Researcher: A phenylalanine in a loop, followed directly by a tryptophan and a tyrosine, marks the site on our target, a Cupin type-2 domain-containing protein. The design is a 67-residue minibinder that meets it with two helices.

The target sequence: MAEQEPSPPHPAGAKALRRGNLFSPLPPAGLEEHFELLFAGGACRVERIVSHGQASPPGFWYEQPEDEWVVLLQGSAELGFADGARLALEPGDWVELPAGCPHRVEATAVGTVWLAVHCARDPD

The starting binder: DEERIEYEVRVFLEQFRTLLSQFLEHIEELREEGADEEEFEEQFEAFIQMFRQRFKRFMLRIRAALQ

Co-folded model of the target and the binder:
């Protein structure tokens, strides 16, 4: 539960806080990855991503105008980069993807959980 | 707020421009190679899939900004 205006000081403690669990519930397997926005404030967005074997279609690259920091928390994945490099990820591995860095997902295991942080660059 | 919404729109439009550029380049390559109908169809489906992913993420951010 998020309010559109500044929240008043909370007299009832933790029951009014937004909270959840990254691993439960997981969306069921399907054709597309599942995205959930967990936090959006100031310059940053935090997102949970659940992958079930999806990979980037041939020839398509993610190339984003924001800096991204992403950690793999469950499952496994492999990232590909424009120079041909590949990076295998296991739970606990993280990577920083600067804005404008082309990358693609080469593979994911079923039940893969990521946590991604996207940060806006300062405008001039 | 309006500044957050405007920012998210600009991010989405930049991502779409990049995606469209990639798609158009691949379609031209397939045409030059004499690719068959199935190969073109796969690229159209991939483009649509990528667009839907970007749009869903964009809408999540917009909804958050409206709250």
């Amino acid at each position: 539960m998020a309010e559109q205006e500044p929240s008043p000081p909370h007299p009832a403690g933790a029951k009014a806080l937004r909270r959840g669990n990254l691993f439960s519930p997981l969306p069921p397997a399907g054709l597309e990855e599942h995205f959930e926005l967990l936090f959006a404030g100031g310059a940053c967005r935090v997102e949970r991503i659940v992958s079930h074997g999806q990979a980037s279609p041939p020839g398509f690259w993610y190339e984003q105008p924001e800096d991204e920091w992403v950690v793999l928390l469950q499952g496994s994945a492999e990232l590909g980069f424009a120079d041909g490099a590949r990076l295998a990820l296991e739970p606990g591995d993280w990577v920083e993807l600067p804005a404008g860095c082309p990358h693609r997902v080469e593979a994911t295991a079923v039940g893969t959980v990521w946590l991604a942080v996207h940060c806006a660059r300062d405008p001039d | 707020d309006e500044e957050r919404i405007e920012y998210e729109v600009r991010v989405f439009l930049e991502q779409f421009r990049t995606l469209l550029s990639q798609f158009l380049e691949h379609i031209e390559e397939l045409r030059e190679e004499g690719a068959d109908e199935e190969e073109f169809e796969e690229q159209f489906e991939a483009f649509i899939q990528m667009f839907r992913q970007r749009f869903k993420r964009f809408m999540l951010r917009i909804r958050a900004a409206l709250q």

Modeller: The structures and binding effects here are all computed, so take them as plausible estimates rather than measurements.

Researcher: Call the best design so far the template. The first step is Q22M/Q53Y. Binder Q22, in helix 1, lies against target F60 and W61 and hydrogen-bonds to the W61 backbone. Binder Q53, in helix 2, touches target F35 and hydrogen-bonds to Y62. How does this look for binding?

Modeller: Poor; predicted binding deteriorates. Both new side chains keep the same neighbours but lose the hydrogen bonds, which packing alone apparently cannot replace. The starting design remains the template.

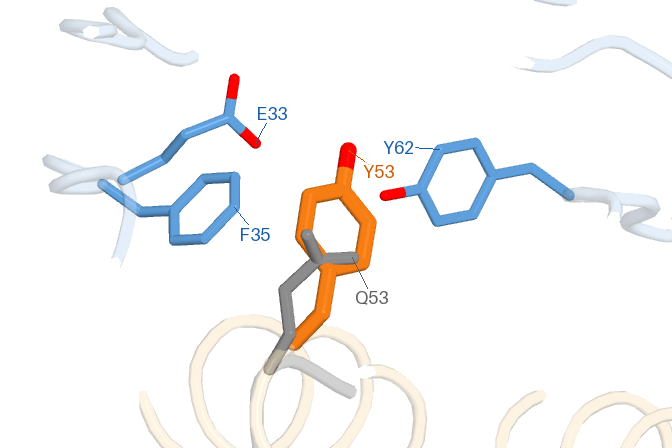
Q53Y near target E33, F35 and Y62, with the old side chain gray, the new one orange and target residues blue. These views use one predicted model apiece and draw its polar contacts as dashes; the text follows the consensus of the predictions, so the two can differ.

Researcher: Next, Q53Y comes with a mutation of binder F47, in helix 2, which rests on target F60. Does F47L/Q53Y gain or lose affinity?

Modeller: It is predicted to lose affinity. Leucine hardly reaches F60, and the hydrogen bond to target Y62 disappears again. That recurring loss makes Q53Y a suspect, though neither step isolates it.

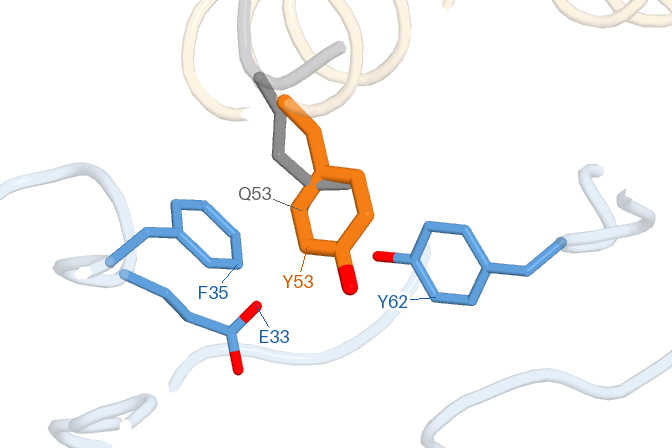
Q53Y beside target E33, F35 and Y62.

Researcher: Binder H26, in helix 1, touches target G59 and hydrogen-bonds to its backbone, while binder R63 has no lasting target contact. Could H26V/R63E weaken the interaction?

Modeller: Yes, it is expected to. Valine still touches G59, but its side chain cannot hydrogen-bond. Salt bridges from binder R52 and K56 to target E32 also vanish, so either loss may contribute.

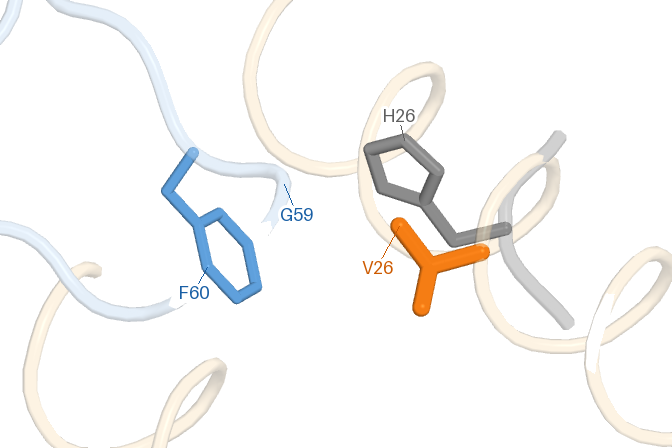
H26V beside target G59 and F60.

Researcher: Binder E6, in helix 1, has no steady partner on the target, and L60, in helix 2, leans on target F35. Could E6R/L60Q cost the binder some grip?

Modeller: No, the modelled grip tightens, and this becomes the template. Q60 hydrogen-bonds to the backbone of target F35 and L37 and lies against L37. An amide can both donate and accept hydrogen bonds, which probably suits this strand. R6 makes no steady contact, though its charge could contribute.

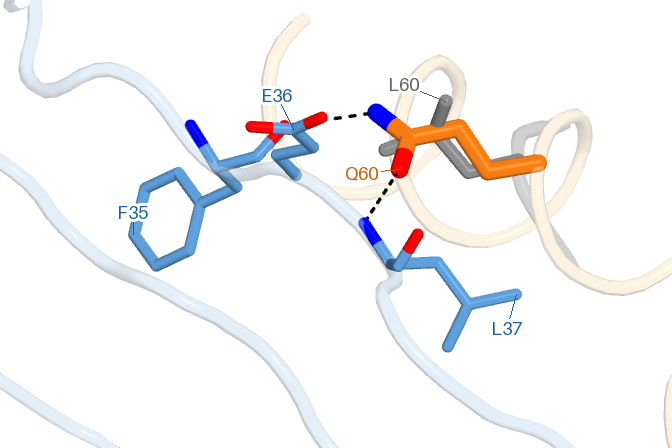
L60Q beside target F35, E36 and L37.

Researcher: In helix 2, binder A46 sits against target P57 and F60, and binder F47 also meets F60. Tell me whether A46G/F47Y improves affinity.

Modeller: No, predicted affinity is about steady, so the template stays. Glycine only grazes those residues, while tyrosine keeps the F60 contact. Retaining an aromatic ring may be enough here.

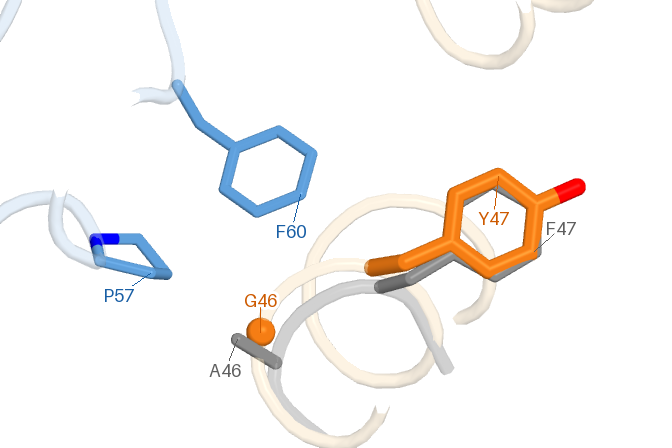
A46G/F47Y beside target P57 and F60.

Researcher: Binder Q22 still hydrogen-bonds to the backbone of target W61, and binder F23 rests on target F60. How does Q22L/F23L look?

Modeller: Very poor; computed binding deteriorates sharply. L22 touches F60 and W61 without the hydrogen bond, and L23 scarcely meets F60. Losing a polar anchor and an aromatic contact together plausibly explains the large drop.

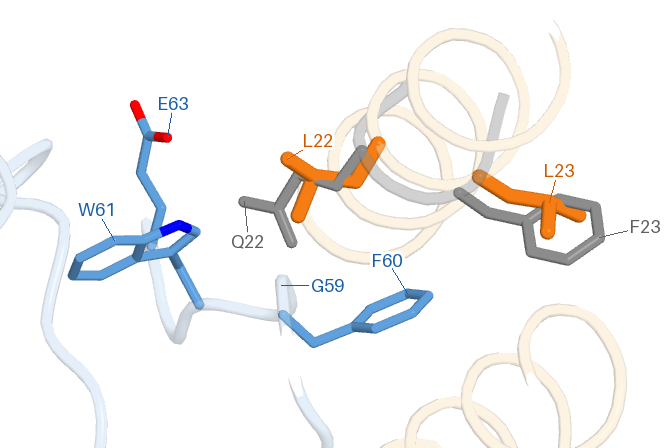
Q22L/F23L beside target G59, F60, W61 and E63.

Researcher: Binder L19, in helix 1, also contacts target F60. Binder R54, in helix 2, now only brushes target W61 and Y62. Does L19F/R54N gain or lose affinity?

Modeller: It loses a great deal of predicted affinity. The binder cannot be placed reliably, so there are no new contacts to read. Phenylalanine might crowd the loop, but that is conjecture.

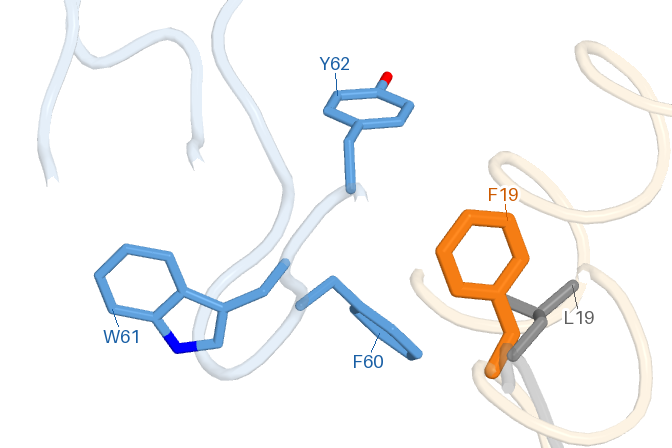
L19F with target F60, W61 and Y62.

Researcher: In helix 2, binder Q43 grazes target P58 and F60, and binder Q49 lies against target E32. Could Q43T/Q49V weaken the interaction?

Modeller: Unlikely; it is expected to stay similar, and the template is unchanged. Threonine brushes F60 and valine still meets E32, suggesting that neither amide is essential in this design.

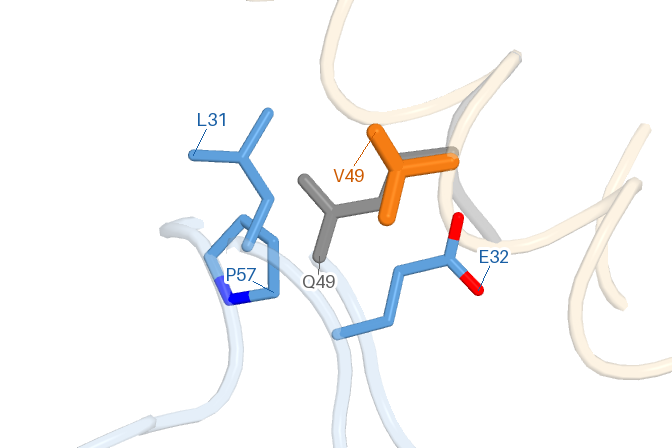
Q49V beside target L31, E32 and P57.

Researcher: Binder E14, in helix 1, touches target P65, while binder R54 skims target W61 and Y62. Could E14A/R54K cost some grip?

Modeller: No, the predicted grip stays about as before, and we keep the template. Alanine still reaches P65, so that contact seems not to need a charge. Lysine, long and positive like arginine, lightly touches Y62.

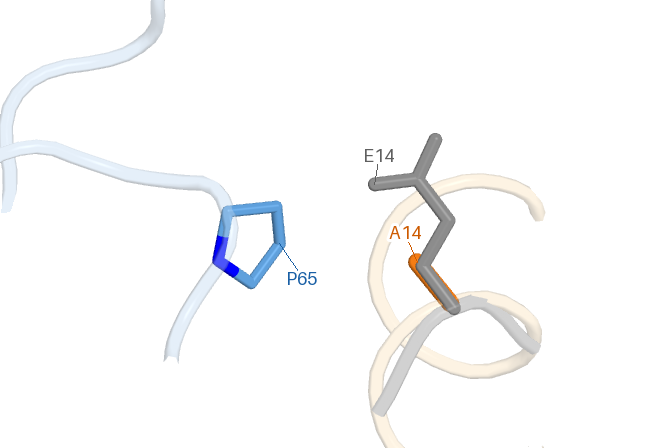
E14A beside target P65.

Researcher: Return to binder A46, against target P57 and F60, and binder F47, against F60. Does A46L/F47M improve affinity?

Modeller: No, computed affinity drops. L46 touches only P57, M47 has no stable contact, and binder M50 loses target Y62. The larger leucine may push the helix off the loop, or the missing ring may matter.

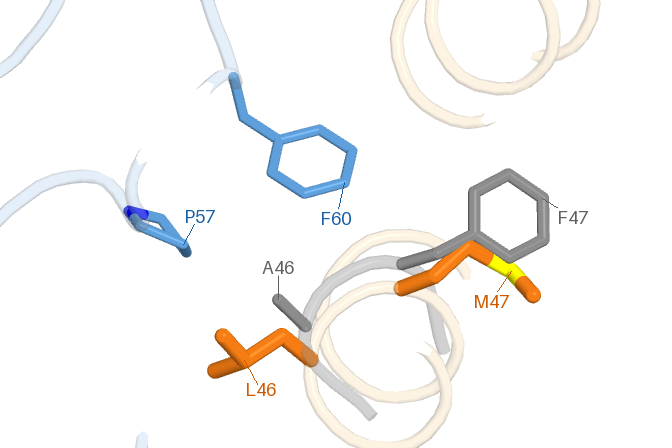
A46L/F47M beside target P57 and F60.

Researcher: In the template, binder H26 lies against target P58 and G59, and binder R54 has its faint aromatic contacts. How does H26N/R54M look?

Modeller: Very poor; predicted binding falls steeply. No trustworthy bound arrangement emerges, so contacts cannot tell us which mutation is responsible.

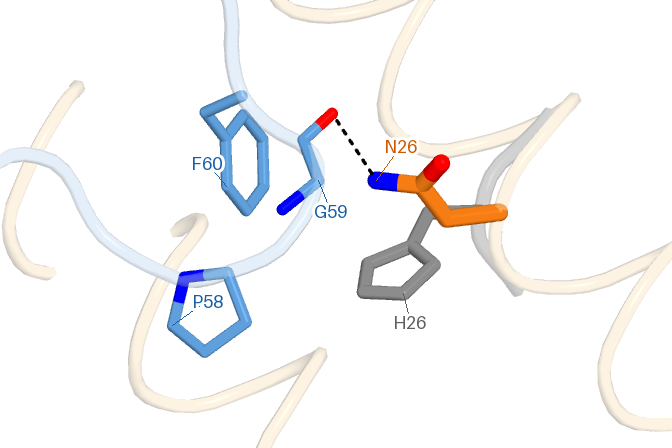
H26N with target P58, G59 and F60.

Researcher: Binder E8, in helix 1, forms a salt bridge with target R45, and binder Q22 holds the backbone of target W61. Does E8Q/Q22F gain or lose affinity?

Modeller: It loses affinity in the prediction. Neutral Q8 hardly meets R45. F22 spreads over target W61, E63 and P102 but gives up the backbone hydrogen bond. The broader packing apparently fails to repay the polar losses.

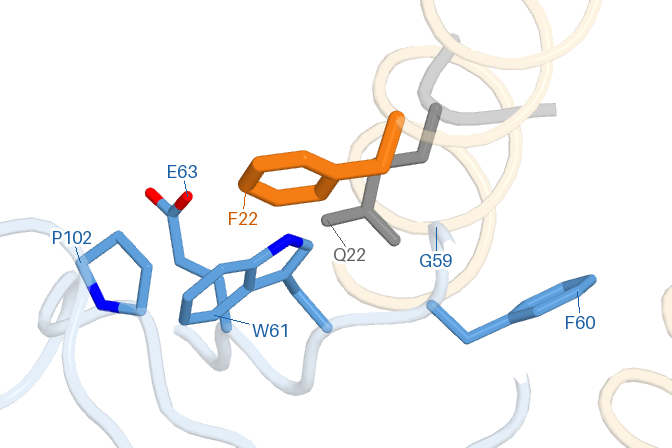
Q22F beside target G59, F60, W61, E63 and P102.

Researcher: Binder R61, in helix 2, forms a salt bridge with target E66 while lying against the like-charged target R45. Binder R54 brushes target W61 and Y62. Could R54L/R61I weaken the interaction?

Modeller: Yes, it is predicted to weaken greatly, leaving the binder's position uncertain. Isoleucine cannot form the E66 bridge, which is a possible cause, but there are no dependable contacts to check.

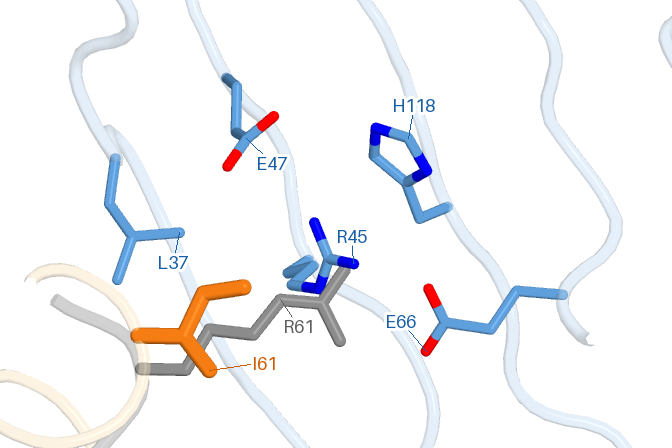
R61I with target L37, R45, E47, E66 and H118.

Researcher: E8W/R54A replaces the binder glutamate paired with target R45 and the arginine skimming target W61 and Y62. Could it cost some grip?

Modeller: Yes, the modelled grip loosens severely, again without a reliable placement. Tryptophan cannot supply the negative charge that pairs with R45, though the alanine could also be responsible.

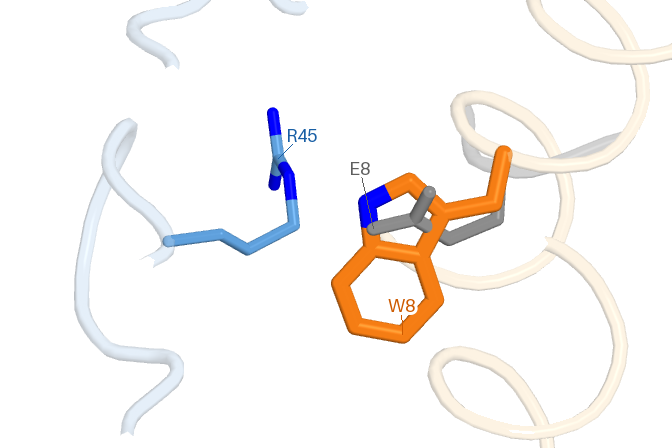
E8W with target R45.

Researcher: Binder Q15, in helix 1, rests on target P65, and binder R54 still just reaches target W61 and Y62. Tell me whether Q15L/R54Y improves affinity.

Modeller: Yes, predicted affinity improves, and this becomes the template. L15 lies against target Q64 and P65, Y54 settles against Y62, and binder Y7 gains contact with target R45. Leucine probably suits the nonpolar proline ring, and tyrosine its aromatic neighbour, but their contributions cannot be separated.

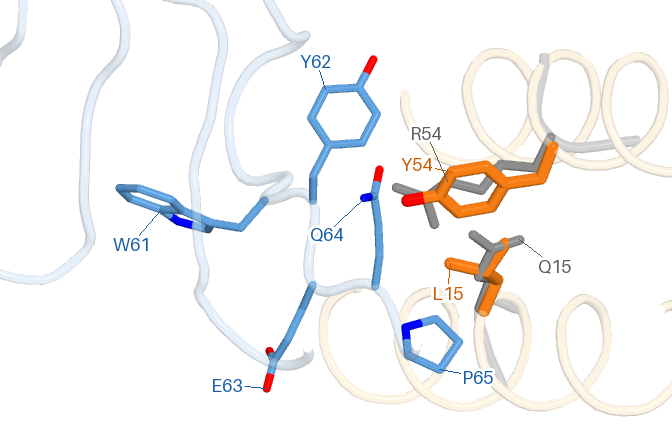
Q15L/R54Y beside target W61, Y62, E63, Q64 and P65.

Researcher: Binder M50, in helix 2, nestles among target P57, F60 and Y62, and binder R61 bridges to target E66 beside R45. How does M50I/R61L look?

Modeller: Very poor; computed binding deteriorates greatly. I50 keeps P57 and F60 but loses Y62, perhaps because it is shorter and branched. L61 touches target L37 and R45 but forfeits the salt bridge. Removing the like-charge pairing seemingly does not compensate.

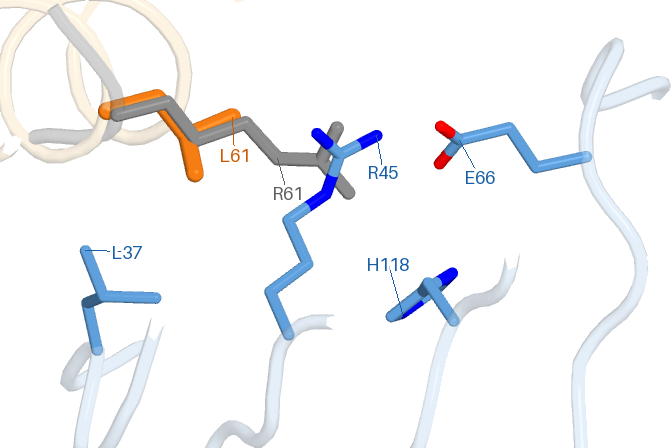
R61L beside target L37, R45, E66 and H118.

Researcher: Which design is best overall?

Modeller: The one carrying E6R/Q15L/R54Y/L60Q. It is predicted to bind far better than the start, and its interface is modelled with confidence.

Its sequence: DEERIRYEVRVFLELFRTLLSQFLEHIEELREEGADEEEFEEQFEAFIQMFRQYFKRFMQRIRAALQ

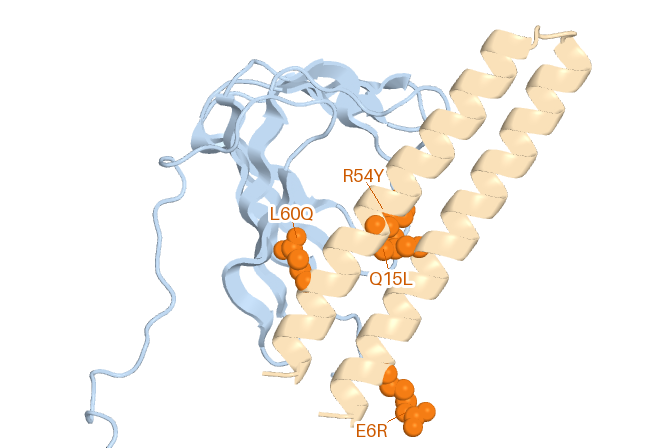
The whole final complex, with the target pale blue, the binder pale orange and side chains that differ from the start as orange spheres.

Researcher: What does this target want from a binder?

Modeller: The predictions favor nonpolar packing along the target loop from P57 to E66, secured by well-placed polar groups. Binder L19 meets target F60, the long, flexible M50 spans target P57, F60 and Y62, and L15 and Y54, favored as a pair, cover target P65 and Y62. Binder Y7, never mutated, hydrogen-bonds to target E66.

They also favor glutamine at binder positions 22, 53 and 60, for hydrogen bonds to the target's W61 backbone, to Y62, and to the F35 and L37 backbone, respectively. Complementary charges complete the interface: binder E8 with target R45, binder R52 with target E32, binder R57 with target E47, and binder R61 with target E66.

Binder positions 14, 43 and 49 appear tolerant of the smaller residues tried. The predictions favor keeping binder 46 small, 26 a histidine, and 23 and 47 aromatic, although those rings are not among the final design's steady contacts. They argue against trading hydrogen bonds or salt bridges for hydrophobic bulk. At binder 54, lysine is tolerated, whereas asparagine, methionine, leucine and alanine each accompany a large predicted loss. Since every mutation comes with a partner, these preferences for single positions remain inferences.